# Design review of a minibinder against pheromone-binding protein-related protein 6

The target was pheromone-binding protein-related protein 6 from Sciaroidea.

Target sequence: MTSIAFVSFVVLLGVGQLNAELRRDDKWPPPEFLEFIKPIRKSCQEKTGVSDAAIAEFSDGQVHEDAALKCYMNCLFHEFKVVDDKGEVHFEKIETHVAKLDEEVRHIASNLIAKCQNPTGADQCERAFSIHKCWKTNDPKVTLEFFFI

Starting binder sequence: MAFFAMFMLMMMMALIERLLSSDENGKFPEIQKKFRKQLSELVRRFFRRLKENEDGDEDVDDRLLDMFFEELRELLREYREERERAEQ

Predicted complex (target, then binder):
Amino acid sequence: MTSIAFVSFVVLLGVGQLNAELRRDDKWPPPEFLEFIKPIRKSCQEKTGVSDAAIAEFSDGQVHEDAALKCYMNCLFHEFKVVDDKGEVHFEKIETHVAKLDEEVRHIASNLIAKCQNPTGADQCERAFSIHKCWKTNDPKVTLEFFFI
Amino acid sequence: MAFFAMFMLMMMMALIERLLSSDENGKFPEIQKKFRKQLSELVRRFFRRLKENEDGDEDVDDRLLDMFFEELRELLREYREERERAEQ
Repeated sequence: MTSIAFVSFVVLLGVGQLNAELRRDDKWPPPEFLEFIKPIRKSCQEKTGVSDAAIAEFSDGQVHEDAALKCYMNCLFHEFKVVDDKGEVHFEKIETHVAKLDEEVRHIASNLIAKCQNPTGADQCERAFSIHKCWKTNDPKVTLEFFFI
Repeated sequence: MAFFAMFMLMMMMALIERLLSSDENGKFPEIQKKFRKQLSELVRRFFRRLKENEDGDEDVDDRLLDMFFEELRELLREYREERERAEQ
């Protein structure tokens, strides 16, 4: 977690994380993808009432227990077919492909996918949030910016 | 099916971005910059192919994913080899 001063400074001055050029800017996520997901994001925002601020805060590393955000994450998982008819997440296909990649990628994937494929919670919104929280907790530097712009 | 394949592309991009944020991968900034450009181009190309097949056969989506991961594996190998040559 970044310091309070760093988080405040980034928000006030618009300075994002400086670690990777692939993070949110006018070239990433790809503009084609942003146009593709825009109606999906709007639909899920309308269904759940999640604020842009809650989305941005989570994308910037703040793990707040926001009920609307949790259901927004679940809505996106359903739209992208990440969950099956029962609401269960299945990462088997990505694990099969990752197993063929370099050790460095396999190591990161193990810390995120293998450790975070057993979501917890009484309902699907809590379970979706538990996956995203698990990702942020196990690797604070990881972001899924294509979901949280 | 295309939606899940697109999710897999973006999940892999997030994992690779995480890889590139390590201190060890910042040692050769010009090699990393070239790789980031190649990776971005790869992801955008396959996203367009998947979007063009949005109403298409699930088997086509699976083949596109196989091709994506095959090209990604080669790109990662080239990135590693360039770093190794620079160490010599």

Nothing was measured in the lab: every structure and every effect described here was a computational prediction.

## The first helix and its neighbors

Step 1 changed the binder's Phe4 to Val, Phe69 to Trp and Leu76 to Glu, and predicted affinity decreased sharply. On the first helix, Val4 kept target Lys93 but lost Lys81, Val82 and a backbone hydrogen bond to Phe80. On the third, Trp69 added target Leu101, while Glu76 gave up leucine's hydrophobic packing with Leu101 and Val105. The pose shifted, and no single edit could be blamed. The starting design remained the template, the base for further edits.

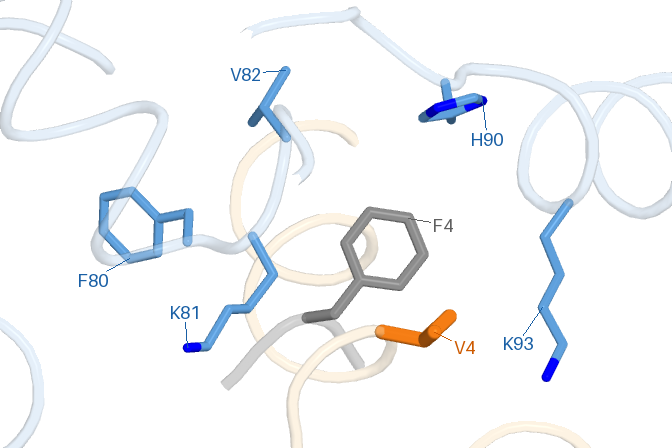
Binder Phe4 to Val near target Phe80, Lys81, Val82 and Lys93, with the old side chain gray, the new one orange and target residues blue. Each close-up shows one of several predicted models, with close polar atoms joined by dashes; the discussion ignores those that don't recur across predictions.

In step 2, Glu17 to Asp, Arg48 to Lys and Arg80 to Tyr, one on each binder helix, left predicted affinity about the same. Asp17 traded target Arg23 for a hydrogen bond to Thr143, and Lys48 lost a glancing contact with target Glu32. Tyr80 replaced a salt bridge to target Asp102 with packing there and a hydrogen bond to Glu104. These exchanges may have balanced, and none was kept.

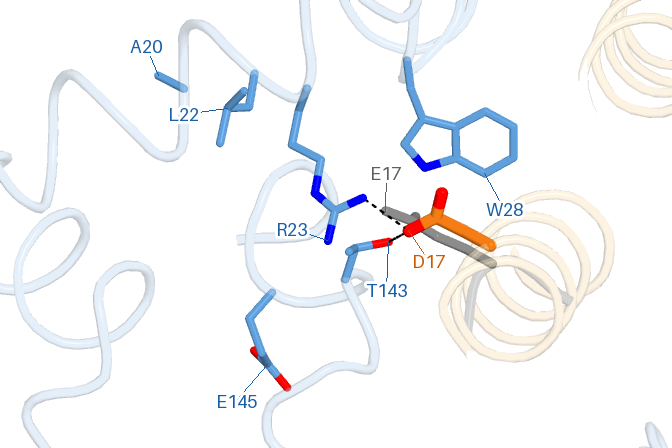
Binder Glu17 to Asp near target Arg23, Trp28 and Thr143.

Step 3 combined Arg18 to Gln, Phe69 to Pro and Arg80 to Asp in the binder and was predicted to weaken binding greatly. The variant could not be placed reliably, so its contacts were unknown, and it was dropped. Plausible causes were the removal of arginines that had paired with target Asp139 and Asp102, and a proline that could disrupt the third helix.

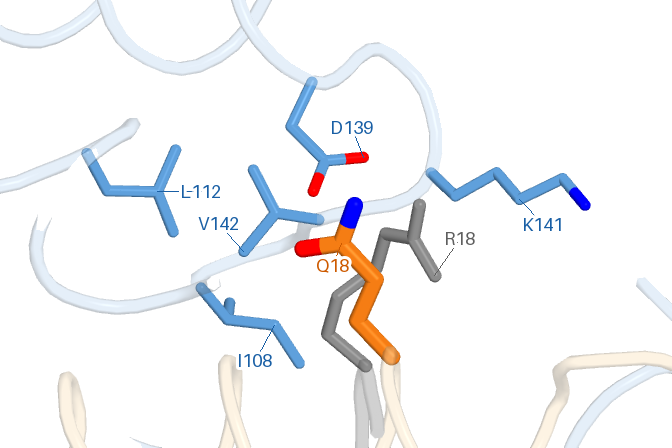
Binder Arg18 to Gln, laid onto the earlier pose, near target Ile108, Asp139 and Lys141.

Binder Arg18 to Tyr, alone in step 4, also brought a large decrease in predicted affinity. Tyrosine still lay against target Ile108 and Asp139, but the salt bridge to Asp139 and the contact with Lys141 were gone. A neutral ring apparently could not replace a flexible, positive side chain beside that carboxylate, and the template kept Arg18.

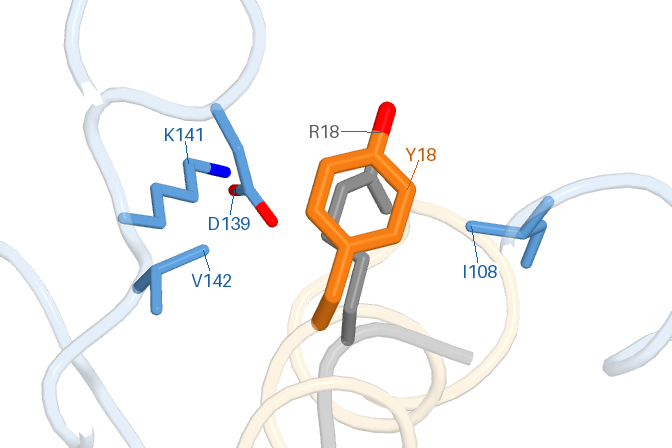
Binder Arg18 to Tyr beside target Ile108, Asp139, Lys141 and Val142.

## The second and third helices

Step 5 changed binder Arg36 to Glu, Asp62 to Glu and Leu65 to Ala, a set predicted to diminish binding. Position 36 had no lasting contact in either form. Glu62 kept its charge but lost the salt bridge to target Lys93, and Ala65 lost leucine's light touch on target Lys93 and His97. Loosening of this edge may have explained the decline, though no edit was isolated. All were discarded.

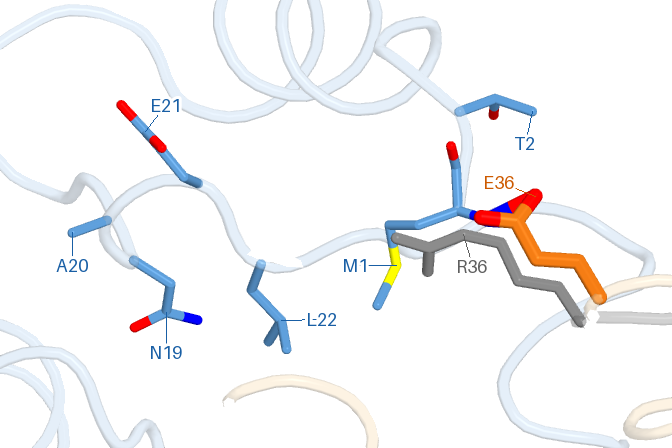
Binder Arg36 to Glu with target Asn19, Ala20, Glu21 and Leu22.

With binder Arg73 to Glu in step 6, predicted affinity was essentially unchanged. Arginine had rested against target Lys100 and Leu101, and glutamate retained only Leu101. Charge seemed to matter little at this position, and the template stayed as it was.

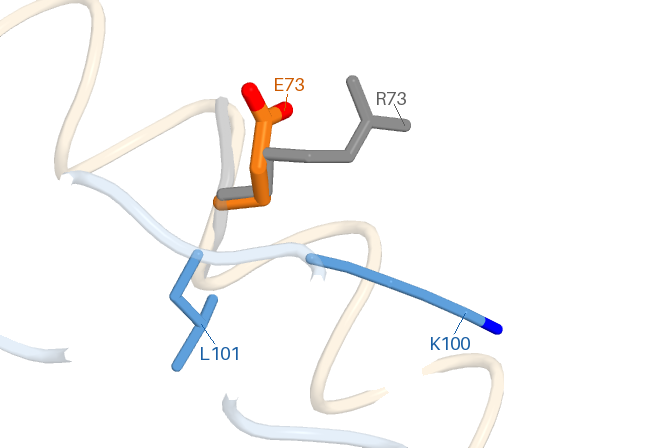
Binder Arg73 to Glu beside target Lys100 and Leu101.

## The patch around target Ile108

Step 7, binder Leu15 to Tyr, was predicted to weaken binding severely. Leucine had nestled among target Ile108, Ala109 and Leu112. Tyrosine instead lay against Glu104 and Val105 of the target and hydrogen bonded to the glutamate. The larger, polar-tipped ring probably did not fit the original hydrophobic site, and the edit was dropped.

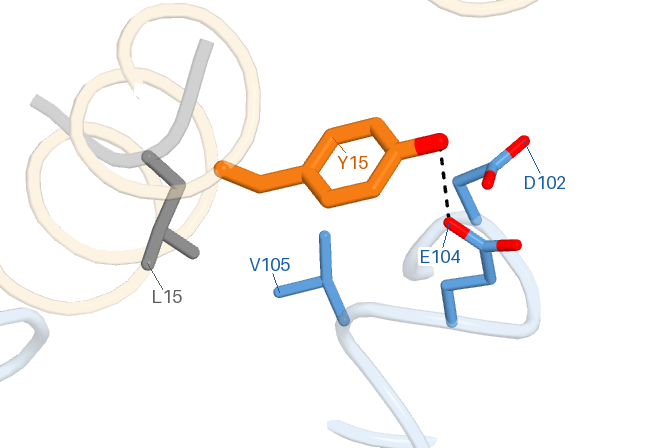
Binder Leu15 to Tyr near target Asp102, Glu104 and Val105, with the old binder laid onto the new pose.

Step 8 changed binder Leu19 to Tyr, one helical turn along, and predicted affinity held steady. Tyrosine preserved the contacts with target Glu104 and Ile108, adding Val105 and a hydrogen bond to Glu104. This site appeared to have more room than position 15, but the extra contacts brought no advantage, and the edit was not kept.

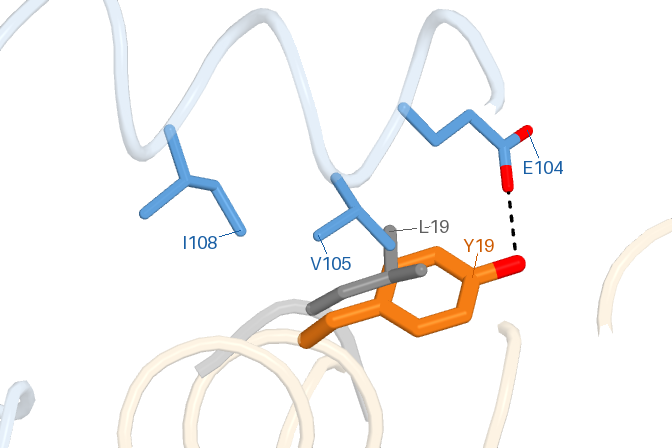
Binder Leu19 to Tyr beside target Glu104, Val105 and Ile108.

## The target's aromatic surface

In step 9, binder Phe3 to Met increased predicted affinity. Methionine stayed against target Phe36 and Phe80 while letting go of Ile40, and binder Met10 and Met11 both gained contact with target Phe148. A flexible side chain may have let the first helix settle better among these rings. This design became the template.

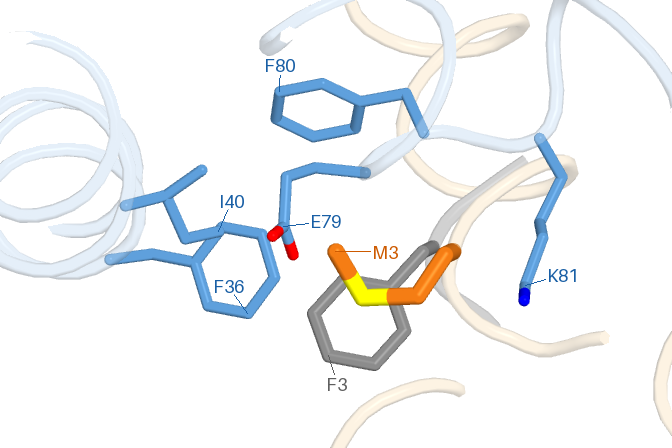
Binder Phe3 to Met near target Phe36, Ile40 and Phe80.

Step 10 brought together binder Leu9 to Ile, Met10 to Ala and Val43 to Ile, and predicted affinity decreased. Ile9 lost leucine's contact with target Phe33. Ala10 kept target Phe33 and Phe147 but no longer reached Phe80 or Phe148, and Ile43 exchanged target Phe33 for Pro30. Thinner coverage of the aromatic surface was a possible cause, and the set was discarded.

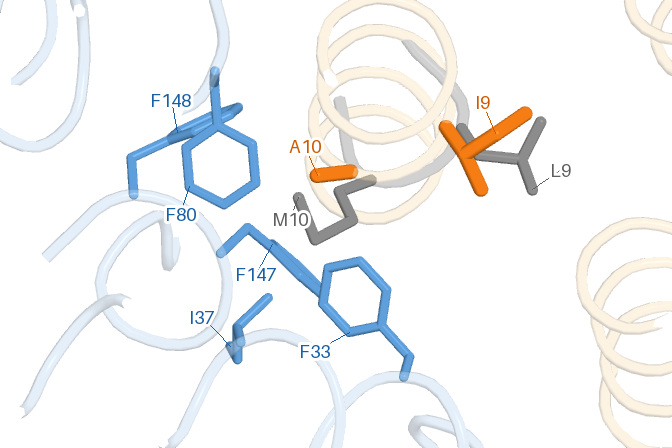
Binder Met10 to Ala and Leu9 to Ile near target Phe33, Phe80, Phe147 and Phe148.

Binder Val43 to Ile by itself, in step 11, made no appreciable difference to predicted affinity. This second-helix residue again kept target Trp28 and moved from Phe33 to Pro30. That pointed to the other edits, or to their combination, as the source of the previous loss. Val43 stayed in the template.

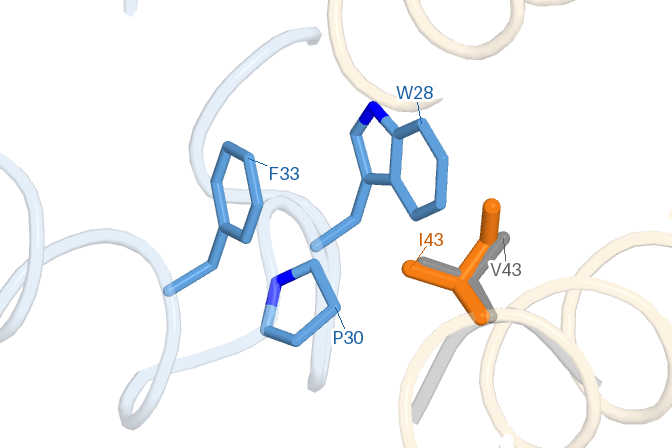
Binder Val43 to Ile beside target Trp28, Pro30 and Phe33.

Step 12, binder Met11 to Phe, was predicted neither to strengthen nor to weaken binding. The ring held on to target Ile94 and met Leu144 in place of Trp135 and Phe148. One set of hydrophobic contacts seemed to serve as well as the other, and the methionine was retained.

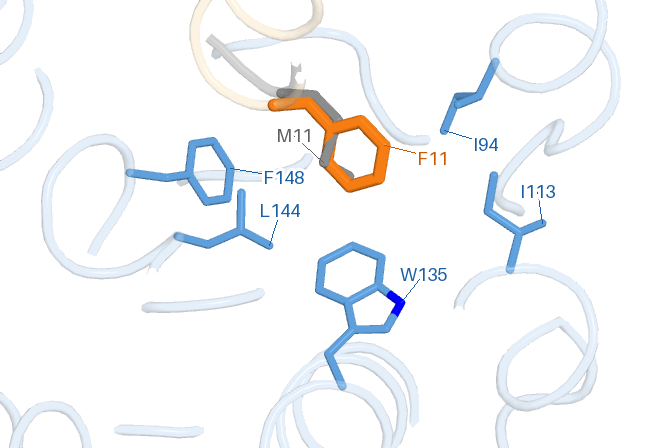
Binder Met11 to Phe among target Ile94, Trp135, Leu144 and Phe148.

Step 13 changed binder Phe7 to His, Met10 to Phe and Phe69 to Leu, leaving predicted affinity level. His7 lost target Phe91 but kept Phe80, Val82 and Phe148. The bulkier Phe10 added target Phe36 and Ile37, and Leu69 remained on target His97 while swapping Leu101 for Lys100. Gains may have offset losses, or each edit may have mattered little. None was carried forward.

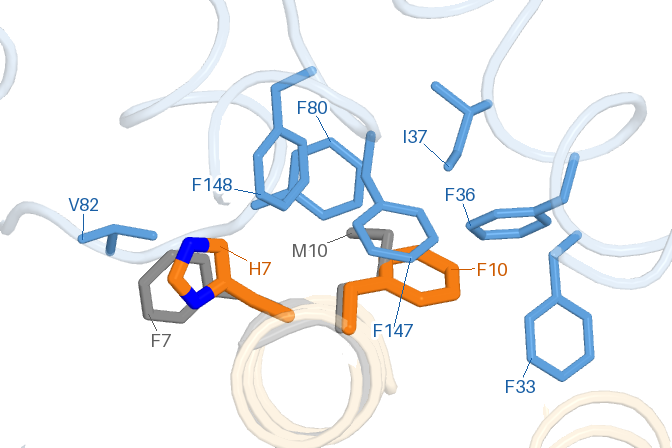
Binder Met10 to Phe and Phe7 to His near target Phe33, Phe36, Phe80, Val82 and Phe148.

## The target's His97 to Ile108 stretch

In step 14, binder Leu19 to Ile, Phe69 to Tyr and Arg73 to Gly were together predicted to boost binding. Ile19 added target Val105 to Glu104 and Ile108. Tyr69 kept its ring against target His97 and Leu101, reached Lys100 and formed a hydrogen bond to His97. Gly73 lost target Leu101 and only grazed Asp102. Farther off, binder Phe4 regained its backbone hydrogen bond to target Phe80.

The branched aliphatic side chain and the new hydroxyl both plausibly suited this partly hydrophobic, partly polar stretch, but the credit could not be divided. All three edits entered the template.

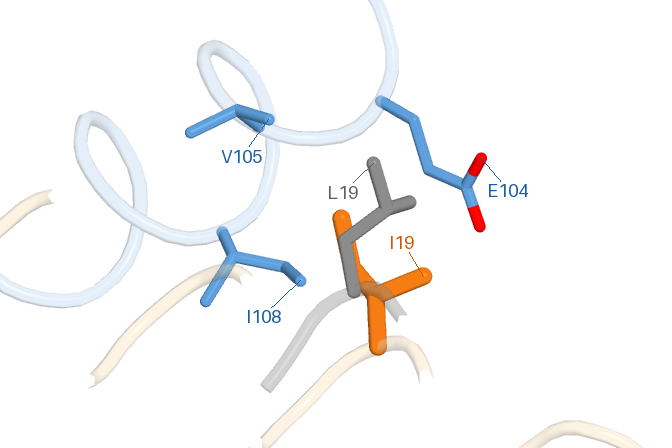
Binder Leu19 to Ile beside target Glu104, Val105 and Ile108.

## The binder's hydrophobic face

After binder Met6 to Leu in step 15, predicted affinity stayed close to that of the new template. Leucine maintained contact with target Phe36 and Phe80 and added Phe33. Either medium-sized hydrophobic side chain appeared to suit these rings, and Met6 remained.

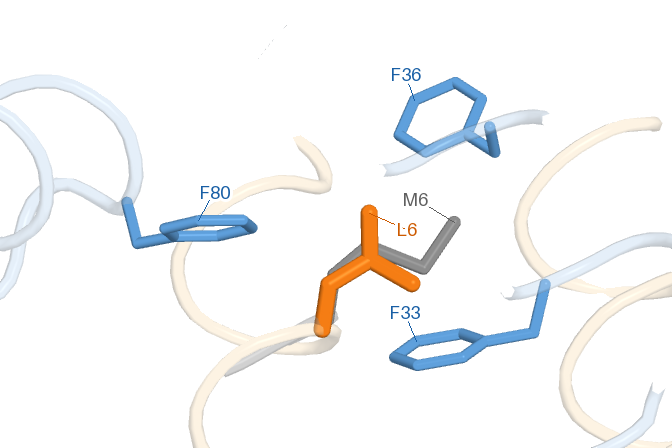
Binder Met6 to Leu among target Phe33, Phe36 and Phe80.

Step 16 changed binder Met10 to Ala, Phe47 to Leu and Arg77 to Lys, with no clear effect on predicted affinity. Ala10 lost target Phe80 and Phe147, Leu47 lost target Phe36, and Lys77 lost a marginal contact with target Asp102. New contacts elsewhere, including binder Met6 with target Phe33 and binder Ala14 with target Phe147, may have compensated. The template did not change.

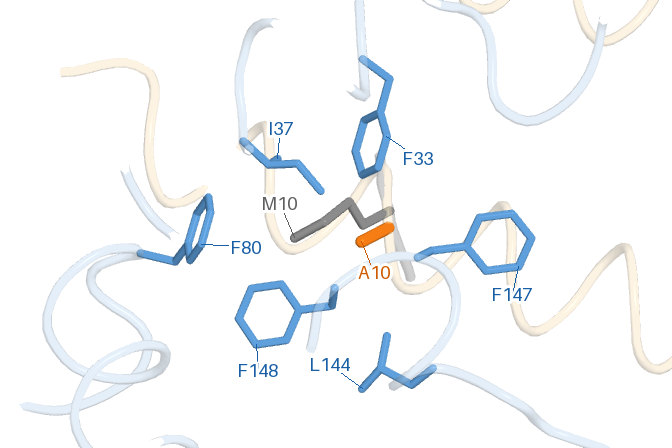
Binder Met10 to Ala near target Phe33, Phe80, Phe147 and Phe148.

Binder Met12 to Ile, Leu15 to Ala and Met67 to Glu followed in step 17, and predicted affinity was again about the same. Ala15 kept target Ile108 but lost Val105 and Val142, while Ile12 picked up target Val105 alongside Leu101, perhaps covering part of the gap. Position 67 made no stable contact before or after. In this company a smaller residue at position 15 was tolerated, though the set was not adopted.

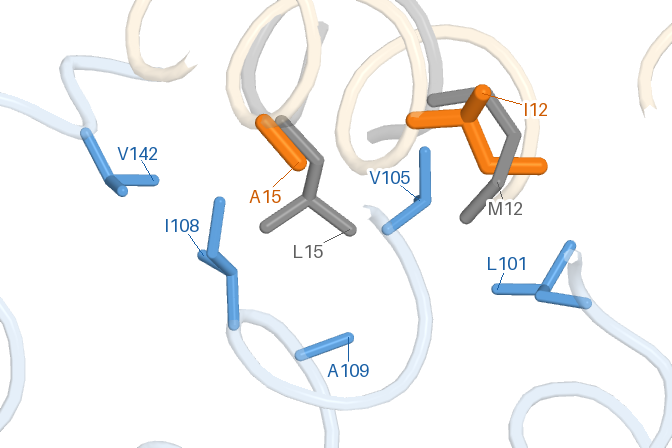
Binder Leu15 to Ala and Met12 to Ile near target Leu101, Val105, Ile108 and Val142.

Step 18 isolated binder Phe47 to Leu, which was predicted to leave binding much as it was. Leucine stayed on target Glu32 and Phe33 without reaching Phe36, suggesting that this second-helix position did not require an aromatic ring. The template kept Phe47.

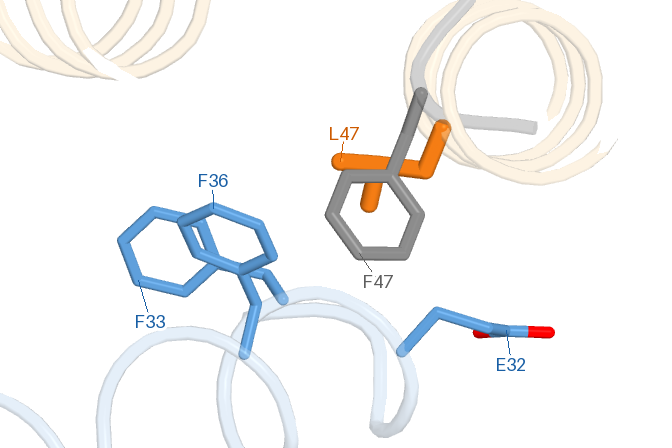
Binder Phe47 to Leu beside target Glu32, Phe33 and Phe36.

In step 19, binder Met10 to Ala alone produced no real change in predicted affinity and was not kept. Alanine retained target Phe33 and Phe147 and lost Phe80 and Phe148, so methionine's longer reach seemed dispensable. Together with step 11, this cast suspicion on Leu9 to Ile in step 10. That edit was never tried alone, however, and the template had changed in between.

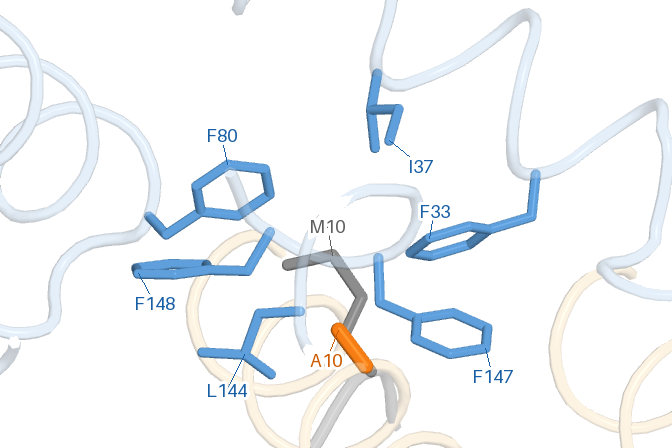
Binder Met10 to Ala with target Phe33, Ile37, Phe80, Phe147 and Phe148.

## The whole interface

The best design overall was the template from step 14, which carried Phe3 to Met, Leu19 to Ile, Phe69 to Tyr and Arg73 to Gly. Its predicted affinity was higher than that of the starting binder, and its interface was modelled with confidence.

Final binder sequence: MAMFAMFMLMMMMALIERILSSDENGKFPEIQKKFRKQLSELVRRFFRRLKENEDGDEDVDDRLLDMFYEELGELLREYREERERAEQ

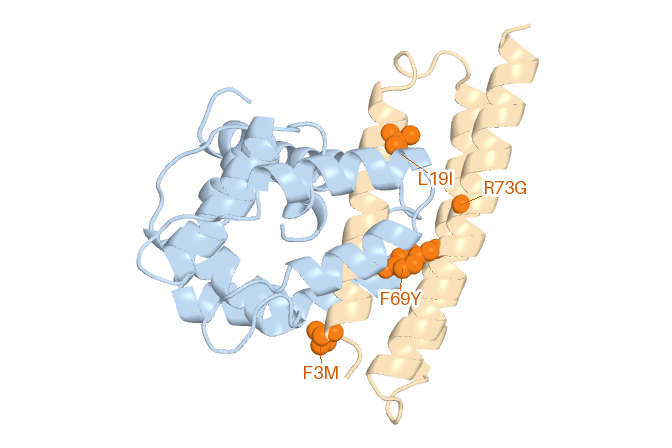
The final complex, with the target pale blue, the binder pale orange and the side chains that differ from the start as orange spheres.

The predictions favored a hydrophobic first helix lying across target Phe33, Phe36 and Phe80 and extending to Val105 and Ile108. On the binder, they preferred methionine to phenylalanine at position 3, and arginine at position 18, where it paired with target Asp139. Position 15 suited leucine, or alanine in one combination. Binder positions 6, 10, 11, 43 and 47 accepted other nonpolar side chains without benefit.

Around that core, the favored design held binder Phe4 against target Lys81, Lys93 and Ile94, and Leu9 was worth retaining. Ile19 beside target Val105 and Tyr69 hydrogen bonded to target His97 were supported only as a set with Gly73. Salt bridges lined the rim, joining binder Arg44 to target Glu32, binder Glu58 and Asp66 to target Lys93 and Lys100, and binder Arg80 to target Asp102 and Glu104.

The predictions argued most directly against tyrosine at binder positions 15 and 18. With less certainty, because the edits came in groups, they also argued against shrinking Phe4, putting a negative charge at position 76, placing proline in the third helix, and altering Asp62 and Leu65 together.